# Substitutions in a minibinder against a Drosophila RWD domain-containing protein

The target is an RWD domain-containing protein from Drosophila.

Target sequence: MALRIQANAKWNSERVAKFHADLQKIEIRTMHYLGLAYLVLSHKPQLKLKVPLSTLNYDEGHPGGLALQLIFTCPRNYPLQKPKVEIVEKRNIAKVLEEALLDEIDLTLDQHFGLQMIVPVVTRLQMLLNAALRRQTLES

Starting binder sequence: MSKLLKDFLKEIKKVSSSGLKKELREFFREFKKNGGGYYELQDAYHEIIEELRENGKFNKEIAQLFLELLEEAIQ

This is the structural model for those sequences.
């Protein structure tokens, strides 16, 4: 009885993990279809993604061009649990802007809890970076 | 199976927040009874979550219950 119950619980846990992993694969396919850049850093023990973001013409040395990298660390039951999101490799990101980006990440995760969360975070932060550059340009 | 899902989505709109847990348990019971499994749940997952969120009914407690019921339904 007890060994049979334990084995069944383990088997069910593995199928639940696969269910969430398949949902995560669907989101990665969505990112690919949308042309969003990403690098899979790890599949185990958790899905870990690195997503570069930059303003238009950053590579051409535009004065005030903005860039960063997002690192998403997804728990095994993502998207029924929020990912950890880190901003790293910042270029020309003022602290006030970084605080606004972190606030928008938190808001977007809440707004999409239970659904794909990586895609909307990436797209909204891209919009914020572009808006921030536009404001800098207009003020000069 | 499509009708069962449609009826449940309508019930989510109608049910009070206090009655939601009962409706979730009943949906998964009927879902299993009608032969629903892994792939049917994959198809239904986003529709259920979206309906719960649109009606202000998807919180931490409901998410935990949904996970428990999903685990049970997948086997």
């Amino acid at each position: 009885m007890a060994l049979r119950i334990q084995a069944n619980a383990k088997w069910n846990s593995e199928r639940v993990a696969k269910f969430h992993a398949d949902l995560q694969k669907i989101e990665i396919r969505t990112m690919h279809y949308l042309g969003l850049a990403y690098l899979v850093l790890s599949h185990k023990p958790q899905l870990k993604l690195k997503v570069p973001l930059s303003t238009l013409n950053y590579d051409e040395g535009h004065p005030g061009g903005l860039a960063l990298q997002l690192i998403f660390t997804c728990p095994r039951n993502y998207p029924l649990q929020k990912p950890k999101v880190e901003i790293v490799e910042k270029r020309n990101i003022a602290k006030v802007l970084e605080e606004a980006l972190l606030d928008e990440i938190d808001l977007t995760l809440d707004q999409h809890f239970g659904l794909q969360m990586i895609v909307p975070v990436v797209t909204r932060l891209q919009m914020l970076l572009n808006a921030a550059l536009r404001r800098q340009t207009l003020e000069s | 199976m499509s009708k069962l899902l449609k009826d449940f989505l309508k019930e989510i709109k109608k049910v009070s927040s206090s009655g939601l847990k009962k409706e979730l348990r009943e949906f998964f019971r009927e879902f299993k009874k009608n032969g629903g499994g892994y792939y049917e749940l994959q198809d239904a997952y986003h529709e259920i979550i979206e309906e719960l969120r649109e009606n202000g009914k998807f919180n931490k407690e409901i998410a935990q219950l949904f996970l428990e019921l999903l685990e049970e339904a997948i086997q």

All structures and binding changes described here are computed predictions, not laboratory measurements.

## F58Y and E71D

With F58Y and E71D in the starting design, the first template, predicted binding is weaker. The binder's loop residue F58 lies against target F113 and G114, and E71 in helix 4 touches target V16. The variant has no reliable modelled placement, so the effects of the added hydroxyl and the shorter acid cannot be separated.

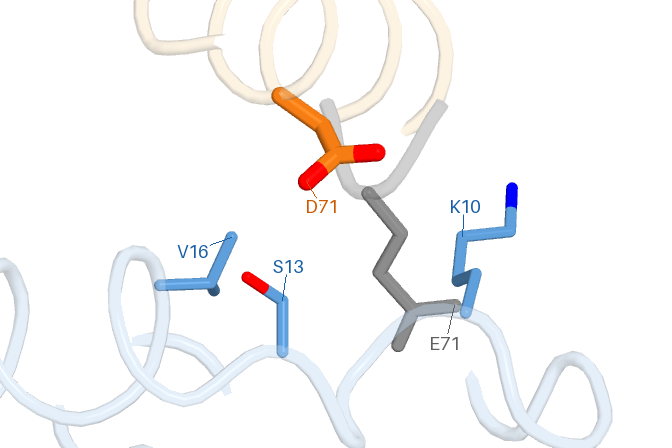
E71D near target K10, S13 and V16, with the old side chain gray, the new one orange and target residues blue. Here and below, any dashes link polar atoms that lie close in one sampled model; some don't hold up in repeat predictions, and the text doesn't count them.

## I74F and Q75S

Combining I74F and Q75S leaves predicted affinity about the same, and the template stays. In helix 4, F74 keeps the contacts with target R15 and F19 and adds V16, but loses a backbone hydrogen bond to R15. The terminal S75 gives up target W11 and only grazes N12, while binder K60 gains contact with target F113. Gains and losses may cancel.

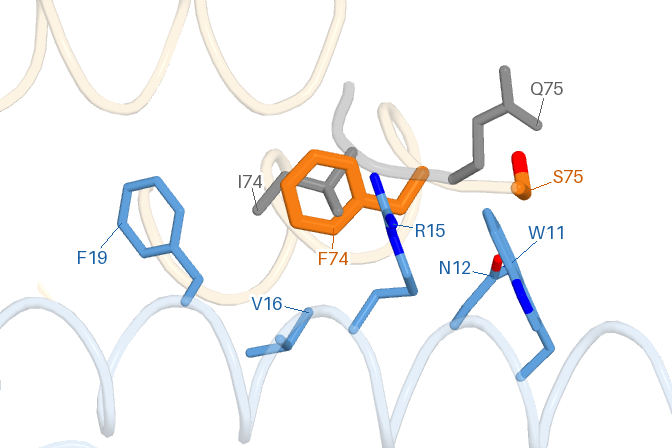
I74F and Q75S with target W11, N12, R15, V16 and F19.

## F58I and E71M

F58I with E71M is predicted to weaken binding. The pair removes the aromatic ring beside target F113 and G114 and the charge beside target V16. The modelled complex is too uncertain to show which matters.

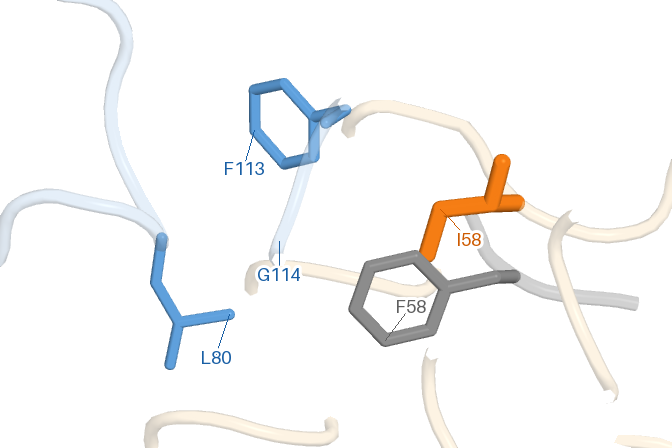
F58I beside target L80, F113 and G114.

## Y45V and I74D

Predicted affinity decreases with Y45V and I74D, and no dependable binding mode emerges. In helix 3 of the template, Y45 touches target F19, L23, P79 and L80 and hydrogen-bonds to the G114 backbone. Valine lacks that reach and the hydroxyl, while D74 puts a charge where isoleucine meets target F19. Either could be costly.

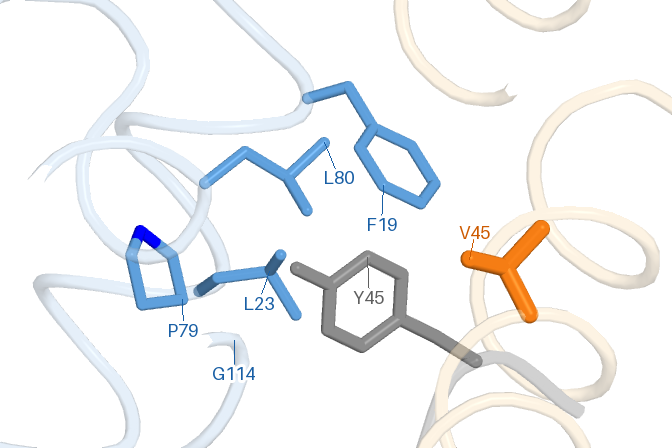
Y45V overlaid on the template's pose, with target F19, L23, P79, L80 and G114.

## Y45T and R53F

The pair Y45T and R53F is computed to be unfavorable, with the binder's position unresolved. Threonine removes the ring at 45. In helix 3, R53 hydrogen-bonds to the backbone of target D110, Q111 and F113, which a phenylalanine side chain cannot do. Both losses plausibly contribute.

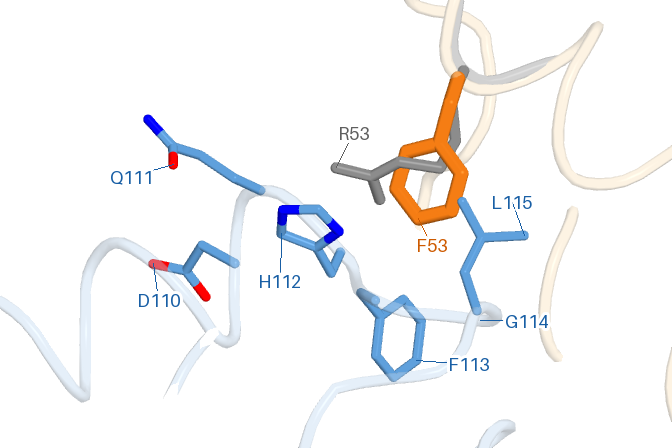
R53F overlaid on the template's pose, with target D110 through L115.

## I49L

I49L gives weaker predicted binding. I49, in helix 3, rests against target G114 and L115, and the leucine variant cannot be placed with confidence. Leucine is equally large and nonpolar but branches farther from the backbone, so shape probably matters here.

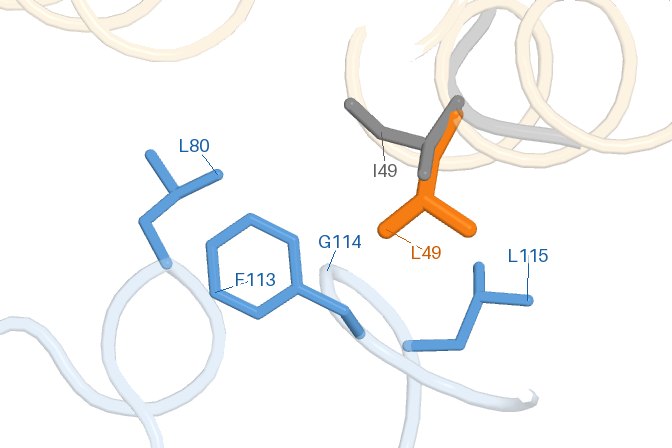
I49L overlaid on the template's pose, with target L80, F113, G114 and L115.

## L67Q

With L67Q, predicted binding is much stronger. In helix 4, L67 touches target L80, whereas Q67 hydrogen-bonds to target H20. Binder Q75 also gains a backbone hydrogen bond to target R15. The amide likely suits this site because it offers the histidine a polar partner, which leucine cannot. This variant becomes the template.

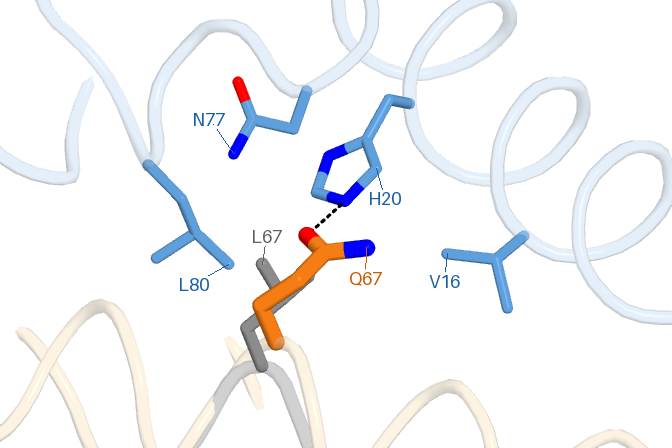
L67Q among target V16, H20, N77 and L80.

## I49T and E71H

Predicted affinity decreases sharply with I49T and E71H. Threonine keeps isoleucine's branching but brings a hydroxyl toward target G114 and L115, and histidine replaces the acid beside target V16. Polarity at 49 may be unwelcome, but the structure is uncertain and neither substitution is isolated.

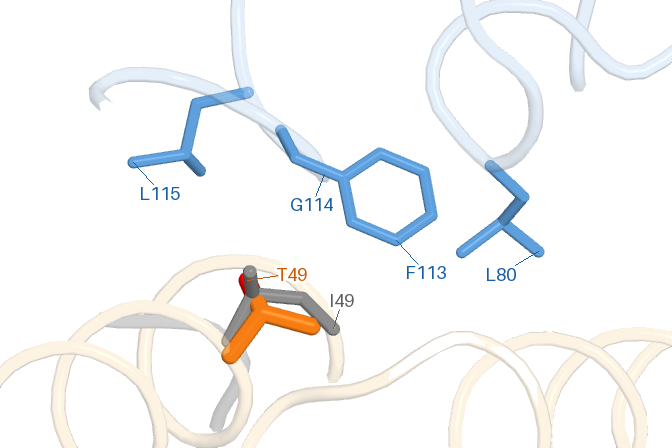
I49T overlaid on the template's pose, with target L80, F113, G114 and L115.

## Q42Y

Q42Y is predicted to weaken binding greatly. Q42, in helix 3, lies against target F19. A rigid aromatic ring may be hard to accommodate there, although the variant yields no trustworthy complex in which to check this.

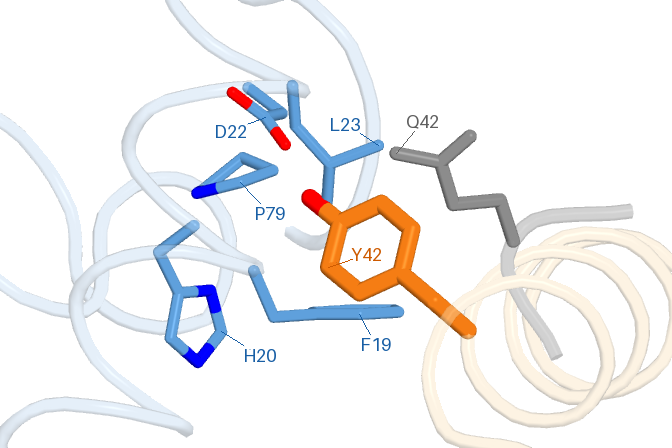
Q42Y overlaid on the template's pose, with target F19, H20, D22, L23 and P79.

## R53K and F66I

Together, R53K and F66I increase predicted affinity. K53 keeps hydrogen bonds to the backbone of target Q111 and F113 and contacts with H112 and L115, but loses the bond to D110. In helix 4, I66 touches target L80 as F66 does. Lysine's amine appears sufficient for the backbone carbonyls, though the contacts do not explain the gain or assign it to either substitution. Both enter the template.

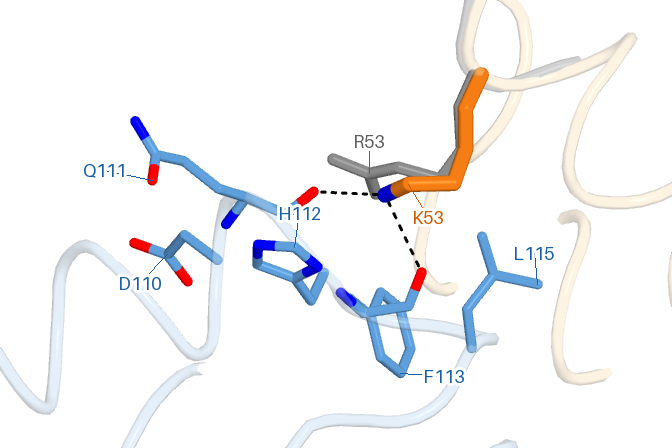
R53K with target D110, Q111, H112, F113 and L115.

## L41F and L70T

Predicted binding is much weaker with L41F and L70T. Both leucines, in helices 3 and 4 respectively, contact target F19. F41 only skims that ring, while T70 still meets it with a smaller, more polar side chain. Binder Q67 also switches its hydrogen bond from target H20 to N77. A poorer fit around F19 and the lost histidine bond could both contribute.

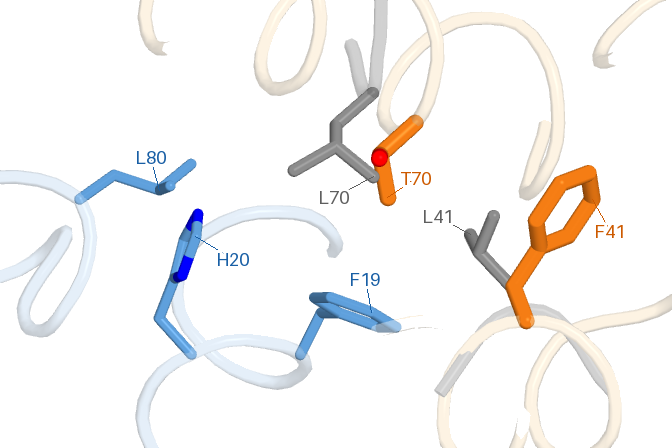
L70T and L41F with target F19, H20 and L80.

## Y45M

Y45M is computed to be strongly unfavorable. Methionine retains only target F19, losing L23, P79, L80 and the hydrogen bond to the G114 backbone. This single substitution suggests that tyrosine's broad ring and hydrogen bonding matter, consistent with the valine and threonine variants.

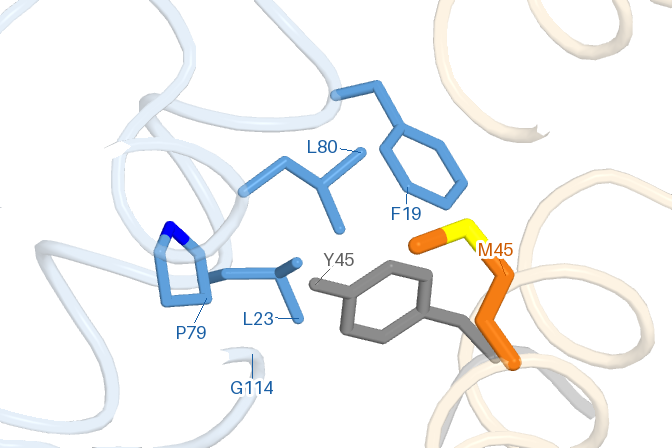
Y45M among target F19, L23, P79, L80 and G114.

## Q75I

Q75I lowers predicted affinity. In the current template Q75 touches target N12, whereas I75 touches W11. The more hydrophobic pairing brings no benefit, and the contacts do not explain the decline.

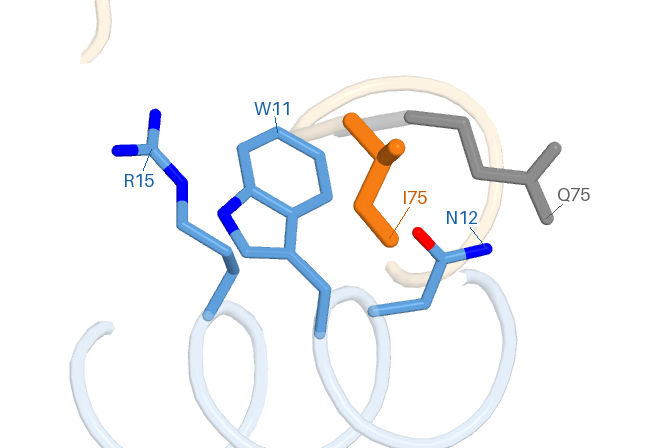
Q75I near target W11, N12 and R15.

## Q42Y with K53 and I66

On the template carrying K53 and I66, Q42Y again gives much weaker predicted binding. This time the complex is interpretable: Y42 keeps target F19 and adds L23 and I26. The extra contacts do not account for the result, though they may come at the price of crowding.

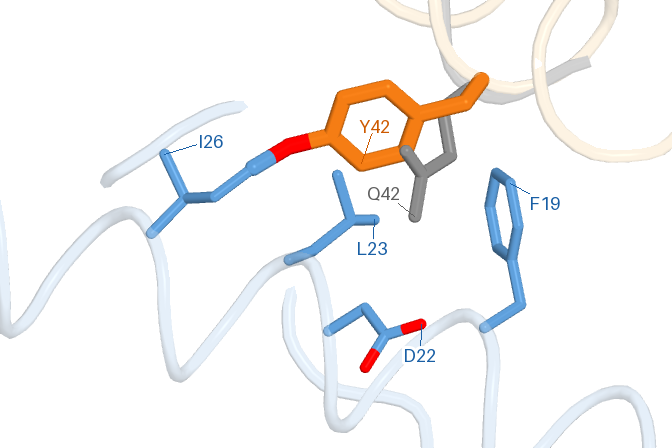
Q42Y with target F19, D22, L23 and I26.

## I49Y

Predicted affinity falls steeply with I49Y, and the binder's placement becomes uncertain. Isoleucine sits close to target G114 and L115, and because glycine has no side chain, the surface there is backbone. It probably leaves too little room for tyrosine.

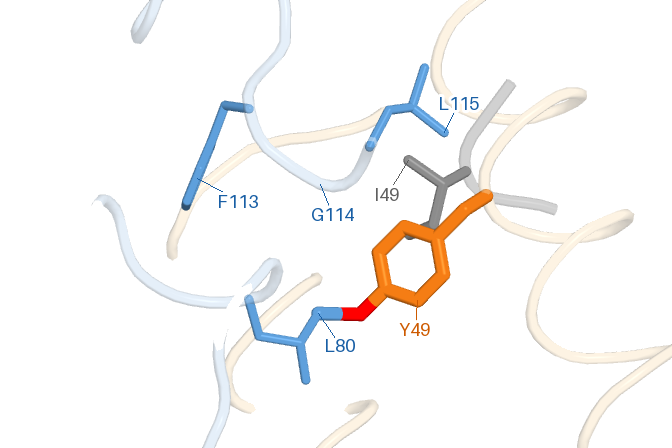
I49Y overlaid on the template's pose, with target L80, F113, G114 and L115.

## Q42I and K60E

Q42I with K60E is predicted to strengthen binding. I42 keeps the contact with target F19, now through a compact nonpolar side chain. In helix 4, E60 rests against target F113, which K60 only brushes. Binder Y38, in helix 3, also adds contact with target D22. Closer fits at either aromatic residue may help, but their shares are unknown. Both substitutions are carried forward.

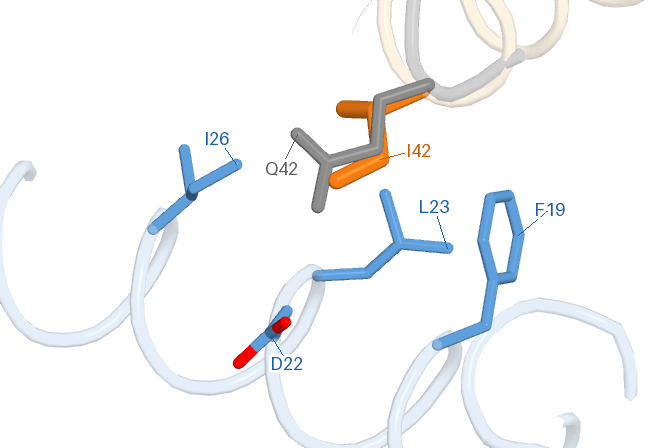
Q42I with target F19, D22, L23 and I26.

## Y45W and K53S

The combination of Y45W and K53S is computed to be unfavorable. W45 keeps target F19, L23, L80 and the G114 backbone hydrogen bond, but loses P79. S53 makes no consistent contact, giving up the bonds to the target Q111 and F113 backbone. Elsewhere, binder I42 gains target L23 and binder E50 loses target L115. Serine's short reach is a plausible cause, but tryptophan may contribute too.

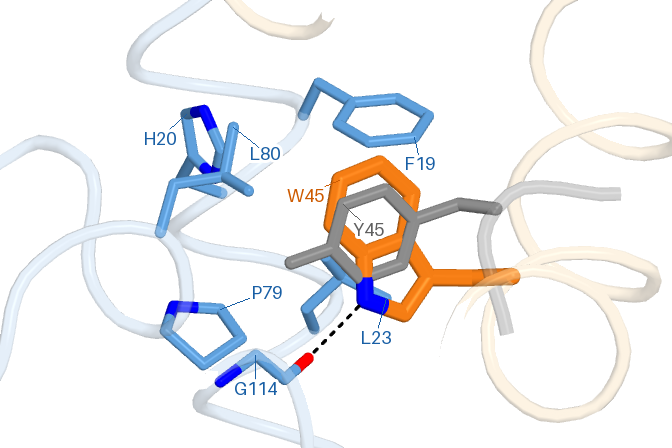
Y45W among target F19, H20, L23, P79, L80 and G114.

## I49V

Predicted binding is essentially unchanged by I49V, and the template keeps I49. Valine preserves the contacts with target G114 and L115. Set against leucine, threonine and tyrosine, this suggests that the site prefers a compact nonpolar side chain branched at the beta carbon.

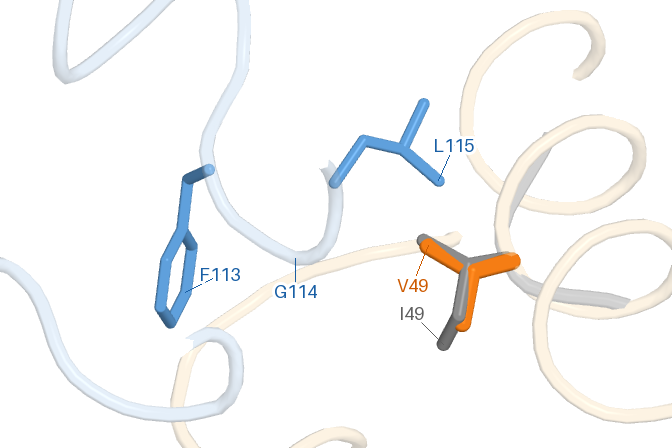
I49V beside target F113, G114 and L115.

## The resulting design

The best design carries Q42I, R53K, K60E, F66I and L67Q. Its predicted binding is much stronger than that of the start, and its interface is modelled with confidence.

Final binder sequence: MSKLLKDFLKEIKKVSSSGLKKELREFFREFKKNGGGYYELIDAYHEIIEELKENGKFNEEIAQLIQELLEEAIQ

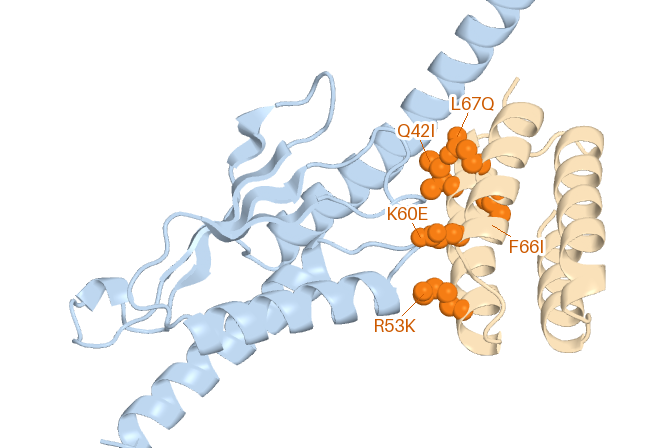
The whole final complex, with the target pale blue, the binder pale orange and side chains that differ from the start as orange spheres.

## What the predictions favor

Target F19 is the center of the modelled interface, surrounded by binder Y38, L41, I42, Y45, L70 and I74. The predictions favor tyrosine at 45, which bridges target F19, L23, P79 and L80 and bonds to the G114 backbone. They also favor keeping leucine at 41 and 70, changed only as a pair. Y38, never varied, hydrogen-bonds to target D22 and the K18 and F19 backbone.

Along the target stretch from Q111 to L115, the predictions favor isoleucine or valine at binder position 49 and a long hydrogen-bond donor such as lysine at 53, with binder F58 beside target F113. Glutamine at 67, paired with target H20, gives the clearest predicted gain. K53 with I66, and I42 with E60, are supported only as pairs.

The substitutions to avoid are tyrosine at 42, leucine or tyrosine at 49, methionine at 45 and isoleucine at 75. Small side chains at 45 and the loss of the long donor at 53 also look unfavorable, though only in combinations. Extra bulk or added contacts alone do not ensure stronger predicted binding to this target.